Side-chain changes in an antibody Fv modelled against queuine tRNA-ribosyltransferase

The target is a sequence from the queuine tRNA-ribosyltransferase of an Oscillospiraceae bacterium, a tRNA-modifying enzyme. The site combines a largely hydrophobic helical surface with a polar, arginine-bearing N-terminal loop.

Target sequence: MPSRNARHGNLFTWNGIMNIMNAKYEKDPEPIDRHCGCPTCRSFSRAYIRHLFKAKEMLAMRLCVLHNLYFYNELMAKIRESIQNDSFDIFMESNVYRLGERI

Starting Fv: VH: QVQLQESGPGLVKPSETLSLTCTVSGYFIIIGGTWNWIRQPFGKGLEWMGYIDYSGNTKFNPSLKNRVTISRDTSKNQFSLKLSSVTAADTAVYYCARGILDDILDYWGQGTTVTVSS VL: DIQMTQSPSSLSASVGDRVTITCRASQDIGLFLNWYQQKPGKAPKLLIYYLDLLQSGVPSRFSGSGSGTDYTFTISSLQPEDIATYFCQQSWEDPLTFGGGTKLEIK

Backbone model:
Amino acid sequence: MPSRNARHGNLFTWNGIMNIMNAKYEKDPEPIDRHCGCPTCRSFSRAYIRHLFKAKEMLAMRLCVLHNLYFYNELMAKIRESIQNDSFDIFMESNVYRLGERI
Amino acid sequence: QVQLQESGPGLVKPSETLSLTCTVSGYFIIIGGTWNWIRQPFGKGLEWMGYIDYSGNTKFNPSLKNRVTISRDTSKNQFSLKLSSVTAADTAVYYCARGILDDILDYWGQGTTVTVSS
Amino acid sequence: DIQMTQSPSSLSASVGDRVTITCRASQDIGLFLNWYQQKPGKAPKLLIYYLDLLQSGVPSRFSGSGSGTDYTFTISSLQPEDIATYFCQQSWEDPLTFGGGTKLEIK
């Protein structure tokens, strides 16, 4: 899982890493990740967050940090579960490529 | 729970290469994050030396003037530091640490003292 | 390189006192500031990350605040176990840099 992401607009999703500054998100009304329960995903669209970044608003980075922190905590919970269930190797094989892929 | 432990010689002669290894347990270094070396020279604060990340990419503090190499052995879940051409100024406690997210150093090893002396 | 200027370098306070430590960055670092506690002979321990978020297990008497270049670490009611050196660390850009530290002692 990459580091140094929120300050550059890189956001983790269960389908890979997005960069919110990509032009394809300019008018995108969807949350960062529709399966994410974080405050950012519950309240704000990709387009809105991208707009805040372009305007250099501190809120943009804070919303991204909240999302990435939530994702990190969820990932750690799934890793702990996979170790408890003796399925860590399977979890890694199923997820490592997808989570690191840029979308 | 994640644990990091430094190991290596505590005494190194001037002009030689300092070599340390960090062994990580409770987390695989290929999952994510950065795997950092930080030192604390006598009479000074903390100095970040560099990292190797989960993909094998490295970054180094330019102040160390290309004397630093960081590598990893993923089969042993270890990463290592080499510092070439050491002098007495390189005497310090050396820490390894995990970096997560935006360079949050959340787990540190206990540290190992390296003394550079004849 | 981003220089982190930490003050004071040492501080003596009584149990129950409010303690304030500051870090000034040589440029705007936003919310990308972490705080560490280092007890004698021990490794640094993360207390606060992303400016104002407490690491798990850290007592609520510790807090962080600030913006731009000026940042503050606060212990609301000093306890005997808080004797340590405290460091800020910026995470805006490479190389990562730390403040010079504040040694905190009990009167």

All structures and binding changes here are computational predictions, not experimental observations. Numbering runs sequentially along each chain rather than by an antibody convention. Antibody residues are labelled heavy-chain or light-chain, and their contact partners belong to the target. Each variant is built on and compared with the current lead, initially the starting Fv.

(1) Heavy-chain D102K with light-chain F32W, L51Q and D94E probably brings a large loss in affinity. In the lead, heavy-chain Asp102 hydrogen-bonds to the backbone of Asn5 and Ala6, light-chain Phe32 rests against Arg7, Met61 and Val65, light-chain Leu51 grazes Arg62, and light-chain Asp94 pairs with Arg4. The variant cannot be placed reliably. A lysine between target arginines is a plausible liability, but no change is isolated.

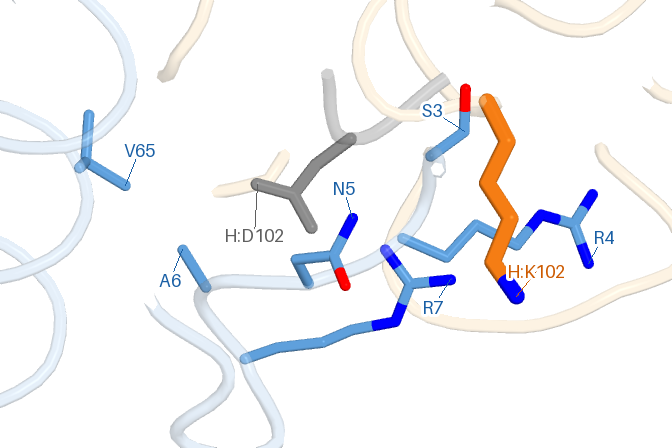
Heavy-chain D102K near target Arg4, Asn5, Ala6 and Arg7, overlaid on the lead's pose, with the old side chain gray, the new one orange and target residues blue. Only one of the repeated predictions is pictured each time, with dashes for its possible hydrogen bonds; a bond that most other predictions lack is treated as absent in the text.

(2) Versus the current lead, light-chain L31A is predicted to bind worse. The leucine lies against Arg62, whereas alanine only brushes Met58. Light-chain Tyr50 picks up Arg62, but heavy-chain Leu101 loses Tyr72. A methyl group is probably too short to cover this helical surface.

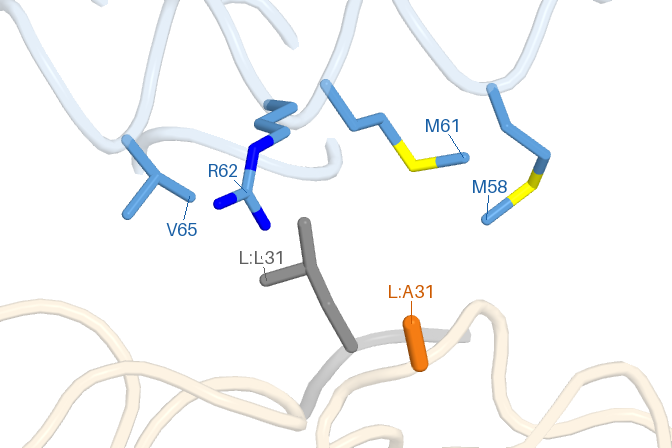
Light-chain L31A with target Met58, Met61, Arg62 and Val65.

(3) Incorporating light-chain D94N is expected to leave affinity essentially unaltered. The salt bridge with Arg4 gives way to a hydrogen bond and packing with the same arginine, suggesting that a neutral polar group serves about as well. The lead keeps its aspartate.

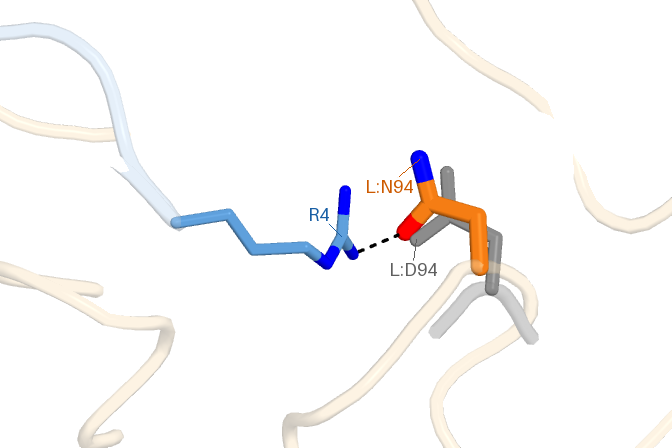
Light-chain D94N with target Arg4.

(4) The computed affinity of the heavy-chain I100D variant comes out behind that of the lead. The isoleucine leans on Tyr72; aspartate keeps that contact and adds a hydrogen bond, and further contacts form elsewhere. The cost of stripping water from a carboxylate beside an aromatic ring may outweigh these gains.

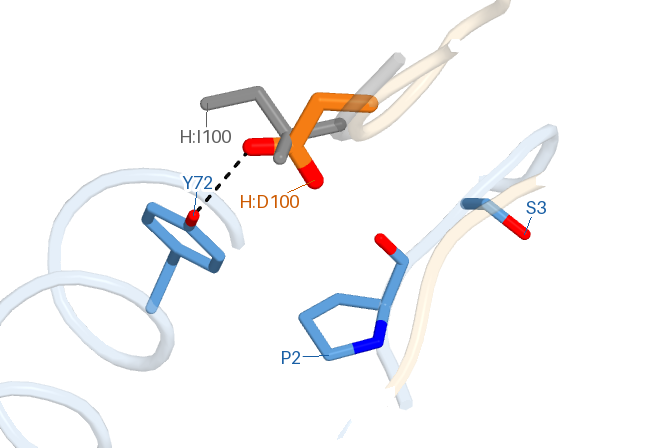
Heavy-chain I100D with target Pro2, Ser3 and Tyr72.

(5) Engineered into the lead, heavy-chain G99M and light-chain D52K greatly loosen predicted binding. The Fv adopts a different pose, in which light-chain Lys52 skims Lys56 and the former salt bridge to Arg62 is gone. Heavy-chain position 99 has no persistent contact as either residue. Charge repulsion or a reshaped CDR-H3 could be responsible.

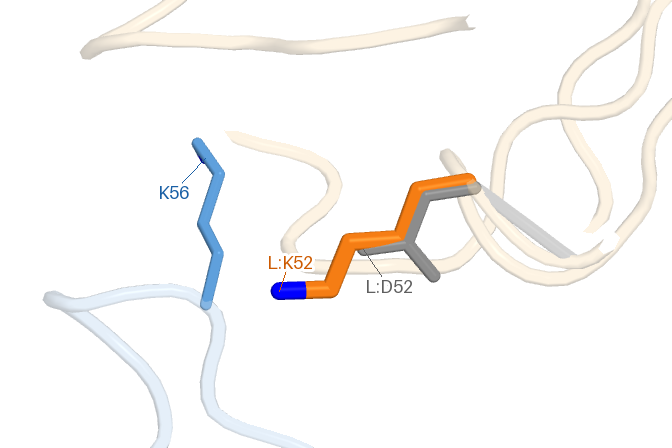
Light-chain D52K with target Lys56, the earlier binder overlaid on the variant's pose.

(6) For the heavy-chain G32A variant, modelled binding is stronger than that of the lead. The contacts do not explain this: glycine grazes Met1, alanine has no lasting partner, and heavy-chain Tyr54 and light-chain Ser91 lose contacts with Pro2 and Arg7, respectively. Alanine may restrict the flexibility of CDR-H1. This variant becomes the current lead.

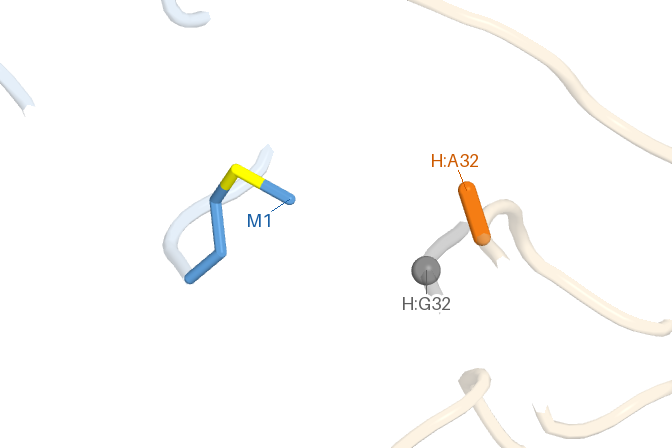
Heavy-chain G32A with target Met1.

(7) Heavy-chain Y27L and D102T with light-chain L31N and D94T probably cause a large drop in affinity. The model finds no dependable arrangement for the complex. In the lead, heavy-chain Tyr27 contacts Met76, heavy-chain Asp102 holds the loop backbone, light-chain Leu31 covers Met61, Arg62 and Val65, and light-chain Asp94 pairs with Arg4. Both hydrophobic and polar contacts are disturbed, so the loss cannot be apportioned.

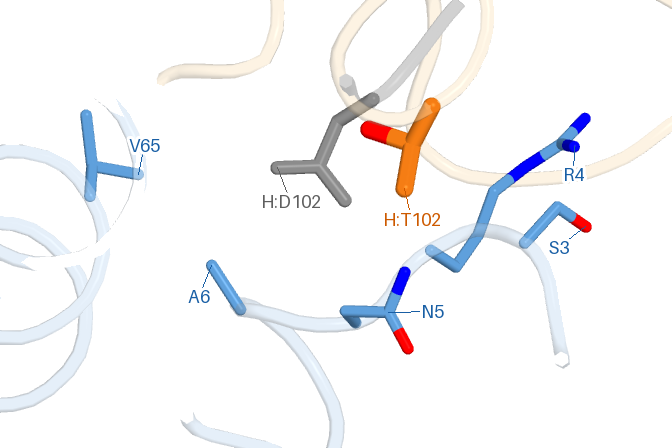
Heavy-chain D102T overlaid on the lead's pose, near target Arg4, Asn5 and Ala6.

(8) Versus the current lead, heavy-chain I31F, A32L and D103S with light-chain L31M are predicted to bind better. The pose shifts. Where heavy-chain Ile31 met Ile79 and Phe88, phenylalanine spans Leu75, Ile79, Phe91, Met92 and Val96, while heavy-chain Leu32 newly reaches Phe12 and Leu99. Heavy-chain Ser103 replaces the Arg4 salt bridge with hydrogen bonds to Ser3 and Arg4, and light-chain Met31 retains Arg62 and Val65. Greater burial of hydrophobic surface is a likely explanation, although no single change can be credited. All four are carried forward.

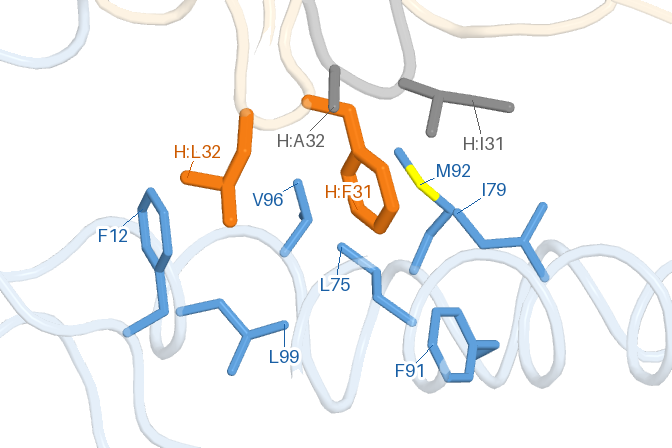
Heavy-chain I31F and A32L with target Phe12, Leu75, Ile79, Phe91, Met92, Val96 and Leu99.

(9) Incorporating heavy-chain F31I, L32G, K59E and S103D is expected to reduce affinity. Heavy-chain Ile31 retreats to Ile79 and Phe88, and the neighbouring glycine gives up Phe12 and Leu99. Heavy-chain position 59 has no stable partner with either charge. Heavy-chain Asp103 and light-chain Asp52 regain salt bridges with Arg4 and Arg62, respectively, but these apparently do not offset the lost hydrophobic and Ser3 contacts.

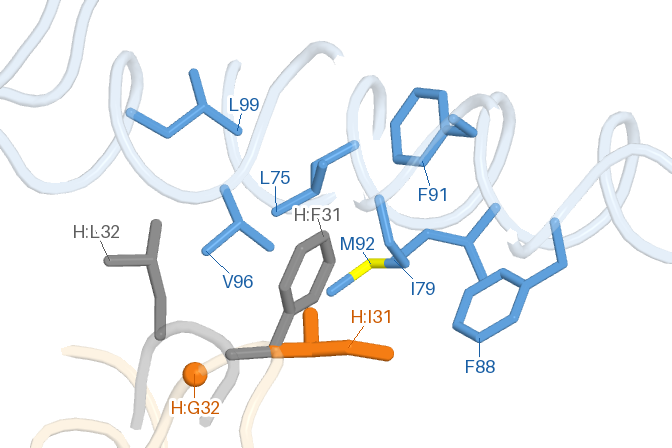
Heavy-chain F31I and L32G with target Leu75, Ile79, Phe88, Met92, Val96 and Leu99.

(10) The computed affinity of the heavy-chain F28Y variant comes out about even with that of the lead. Either ring sits against Phe88 and Met92. The added hydroxyl hydrogen-bonds to Asp89, perhaps merely replacing a bond to water. The lead retains phenylalanine.

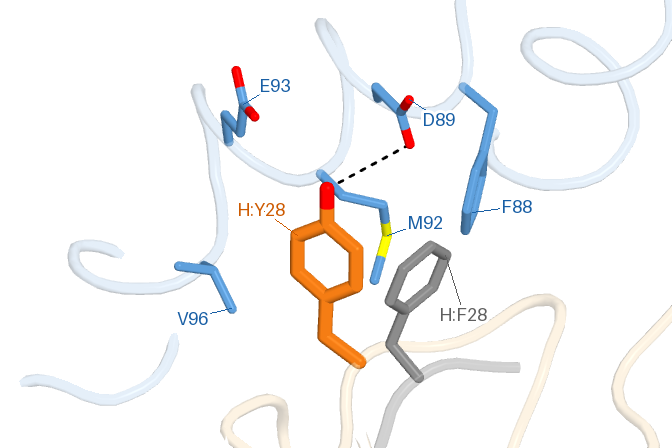
Heavy-chain F28Y with target Phe88, Asp89 and Met92.

(11) Engineered into the lead, heavy-chain Y54Q and D102Y with light-chain F32L and Y50S sharply loosen predicted binding. No trustworthy pose emerges. The changes replace rings that contact Pro2 and Gly100 (heavy-chain Tyr54), Arg7, Met61 and Val65 (light-chain Phe32), and Val65 (light-chain Tyr50). They also put a bulky ring where heavy-chain Asp102 bonds to the backbone of Asn5, Ala6 and Arg7. Any of these could contribute.

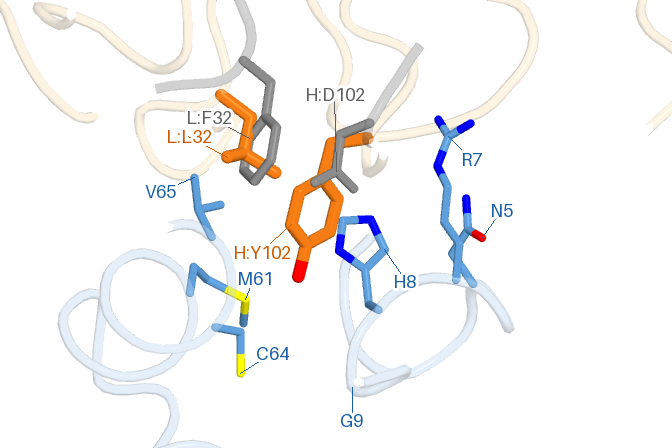
Heavy-chain D102Y and light-chain F32L overlaid near target Asn5, Arg7, Met61 and Val65.

(12) For the heavy-chain D102N variant, modelled binding is far weaker than that of the lead. The hydrogen bonds to the Asn5–Arg7 backbone disappear, and the residue instead makes a backbone-to-backbone bond with Ser3. Heavy-chain Leu32 also loses Leu99. Since asparagine is nearly the same size, the loop probably needs the charged carboxylate, whose oxygens can both accept hydrogen bonds from backbone amides.

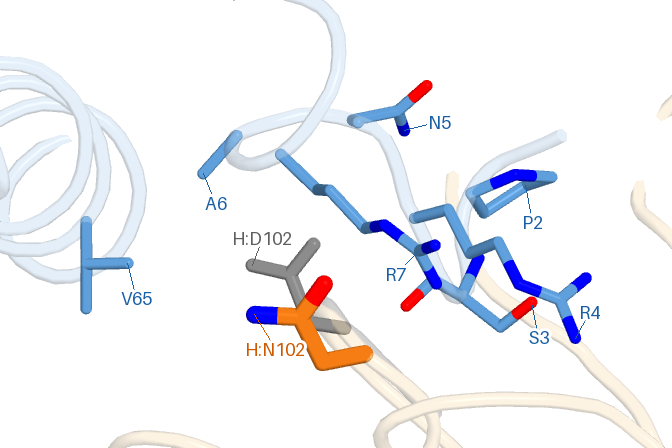
Heavy-chain D102N with target Ser3, Arg4, Asn5, Ala6 and Arg7.

(13) Heavy-chain Y51N with D102E probably means a large loss in affinity. Heavy-chain Asn51 lacks the tyrosine's hydrogen bond and packing with Ser3. Heavy-chain Glu102 keeps the negative charge but touches Ser3 instead of bonding to the Asn5–Arg7 backbone. Side-chain length may therefore matter as well as charge, although the accompanying change prevents a firm conclusion.

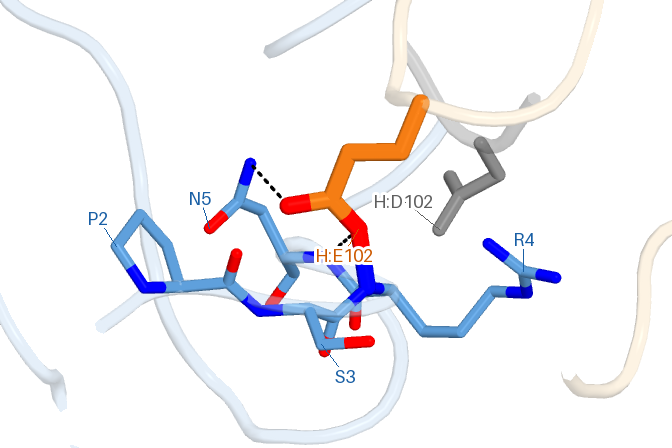
Heavy-chain D102E with target Ser3, Arg4 and Asn5, the earlier binder overlaid on the variant's pose.

(14) Versus the current lead, heavy-chain D53V, Y54F and S103E with light-chain W92H are predicted to bind worse. Heavy-chain Val53 adds Ser3 to its Pro2 contact, while heavy-chain Phe54 keeps Gly100 but loses Pro2. Heavy-chain Glu103 bonds to Ser3 but not Arg4. Light-chain His92 preserves the backbone bond to Arg7 but lacks the bond to Arg4 and the indole's packing against Arg7 and Met61. Heavy-chain Asp102 gains an Arg7 salt bridge but releases the Asn5 backbone. These scattered losses may add up.

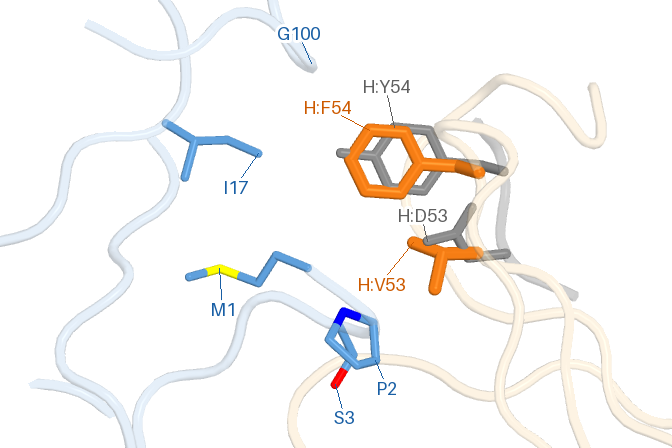
Heavy-chain Y54F and D53V with target Pro2, Ser3 and Gly100.

(15) Incorporating heavy-chain G33H and Y54D is expected to boost affinity. Histidine lies against Tyr72, where glycine had no regular partner, and aspartate trades the tyrosine's contacts with Pro2 and Gly100 for a salt bridge with Arg4. Heavy-chain Leu32 gains a backbone bond to Arg4, while contacts with Met76 and Ser3 are lost. Ring packing and charge pairing could each help, and the pair enters the new lead together.

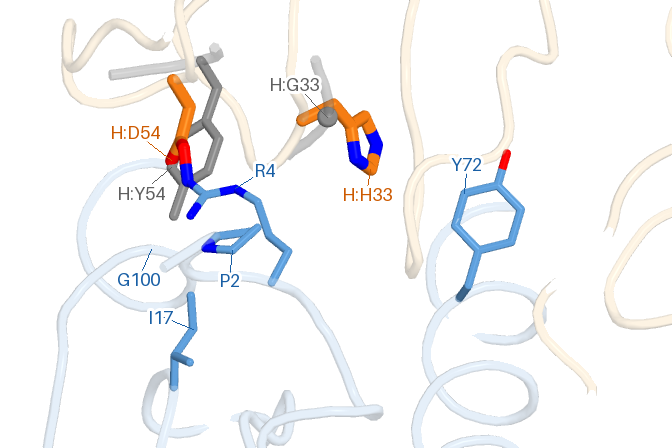
Heavy-chain Y54D and G33H with target Pro2, Arg4, Tyr72 and Gly100.

(16) The computed affinity of the heavy-chain L32G variant comes out far behind that of the lead. Packing against Phe12 and Leu99 vanishes along with the backbone bond to Arg4. Heavy-chain Ile30 also loses Val96, although heavy-chain Phe31 gains Ile79. This single change suggests that leucine both fills a hydrophobic patch and steadies CDR-H1.

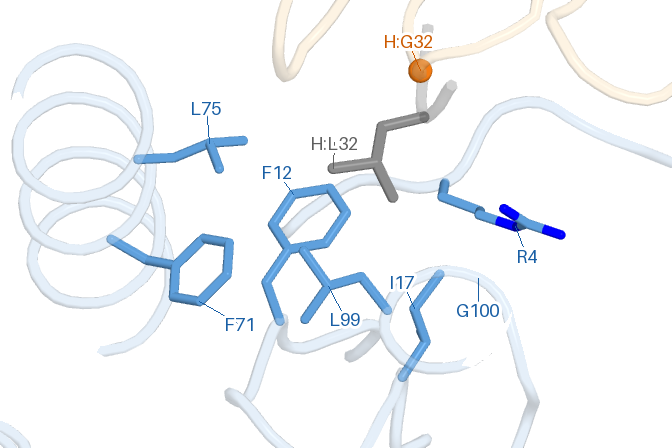
Heavy-chain L32G with target Arg4, Phe12, Phe71, Leu75 and Leu99.

The best design overall is variant 15, which carries heavy-chain I31F, G32L, G33H, Y54D and D103S and light-chain L31M. It is predicted to bind far better than the starting Fv, with a confidently modelled interface.

Final Fv: VH: QVQLQESGPGLVKPSETLSLTCTVSGYFIIFLHTWNWIRQPFGKGLEWMGYIDDSGNTKFNPSLKNRVTISRDTSKNQFSLKLSSVTAADTAVYYCARGILDSILDYWGQGTTVTVSS VL: DIQMTQSPSSLSASVGDRVTITCRASQDIGMFLNWYQQKPGKAPKLLIYYLDLLQSGVPSRFSGSGSGTDYTFTISSLQPEDIATYFCQQSWEDPLTFGGGTKLEIK

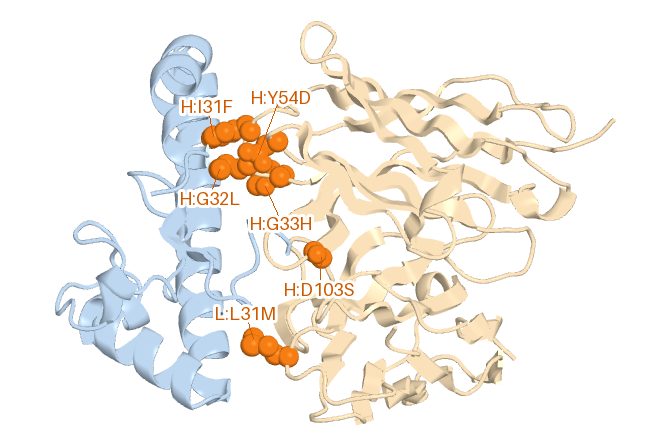
The whole final complex, with the target pale blue, the binder pale orange and side chains that differ from the start as orange spheres.

The predictions favor a binder that fills the hydrophobic surface while gripping the backbone of the N-terminal loop. The clearest preferences are heavy-chain Leu32 against Phe12 and Leu99, and heavy-chain Asp102 against the backbone around Ala6 and Arg7; every variant replacing that aspartate fares far worse. Heavy-chain position 28 accepts phenylalanine or tyrosine, position 100 prefers isoleucine to aspartate beside Tyr72, and light-chain position 31 suits a long nonpolar side chain. Heavy-chain Phe31 on the helices, His33 at Tyr72 and Asp54 at Arg4 are supported only in combination with other changes. Heavy-chain Leu101 and light-chain Phe32, Tyr50 and Trp92 supply further packing, but are not tested singly.

The predictions disfavor glycine at heavy-chain position 32, alanine at light-chain position 31, a carboxylate at heavy-chain position 100 and even a conservative replacement of heavy-chain Asp102. They also argue against giving up hydrophobic coverage for salt bridges, or assuming that an extra hydrogen bond will improve a design.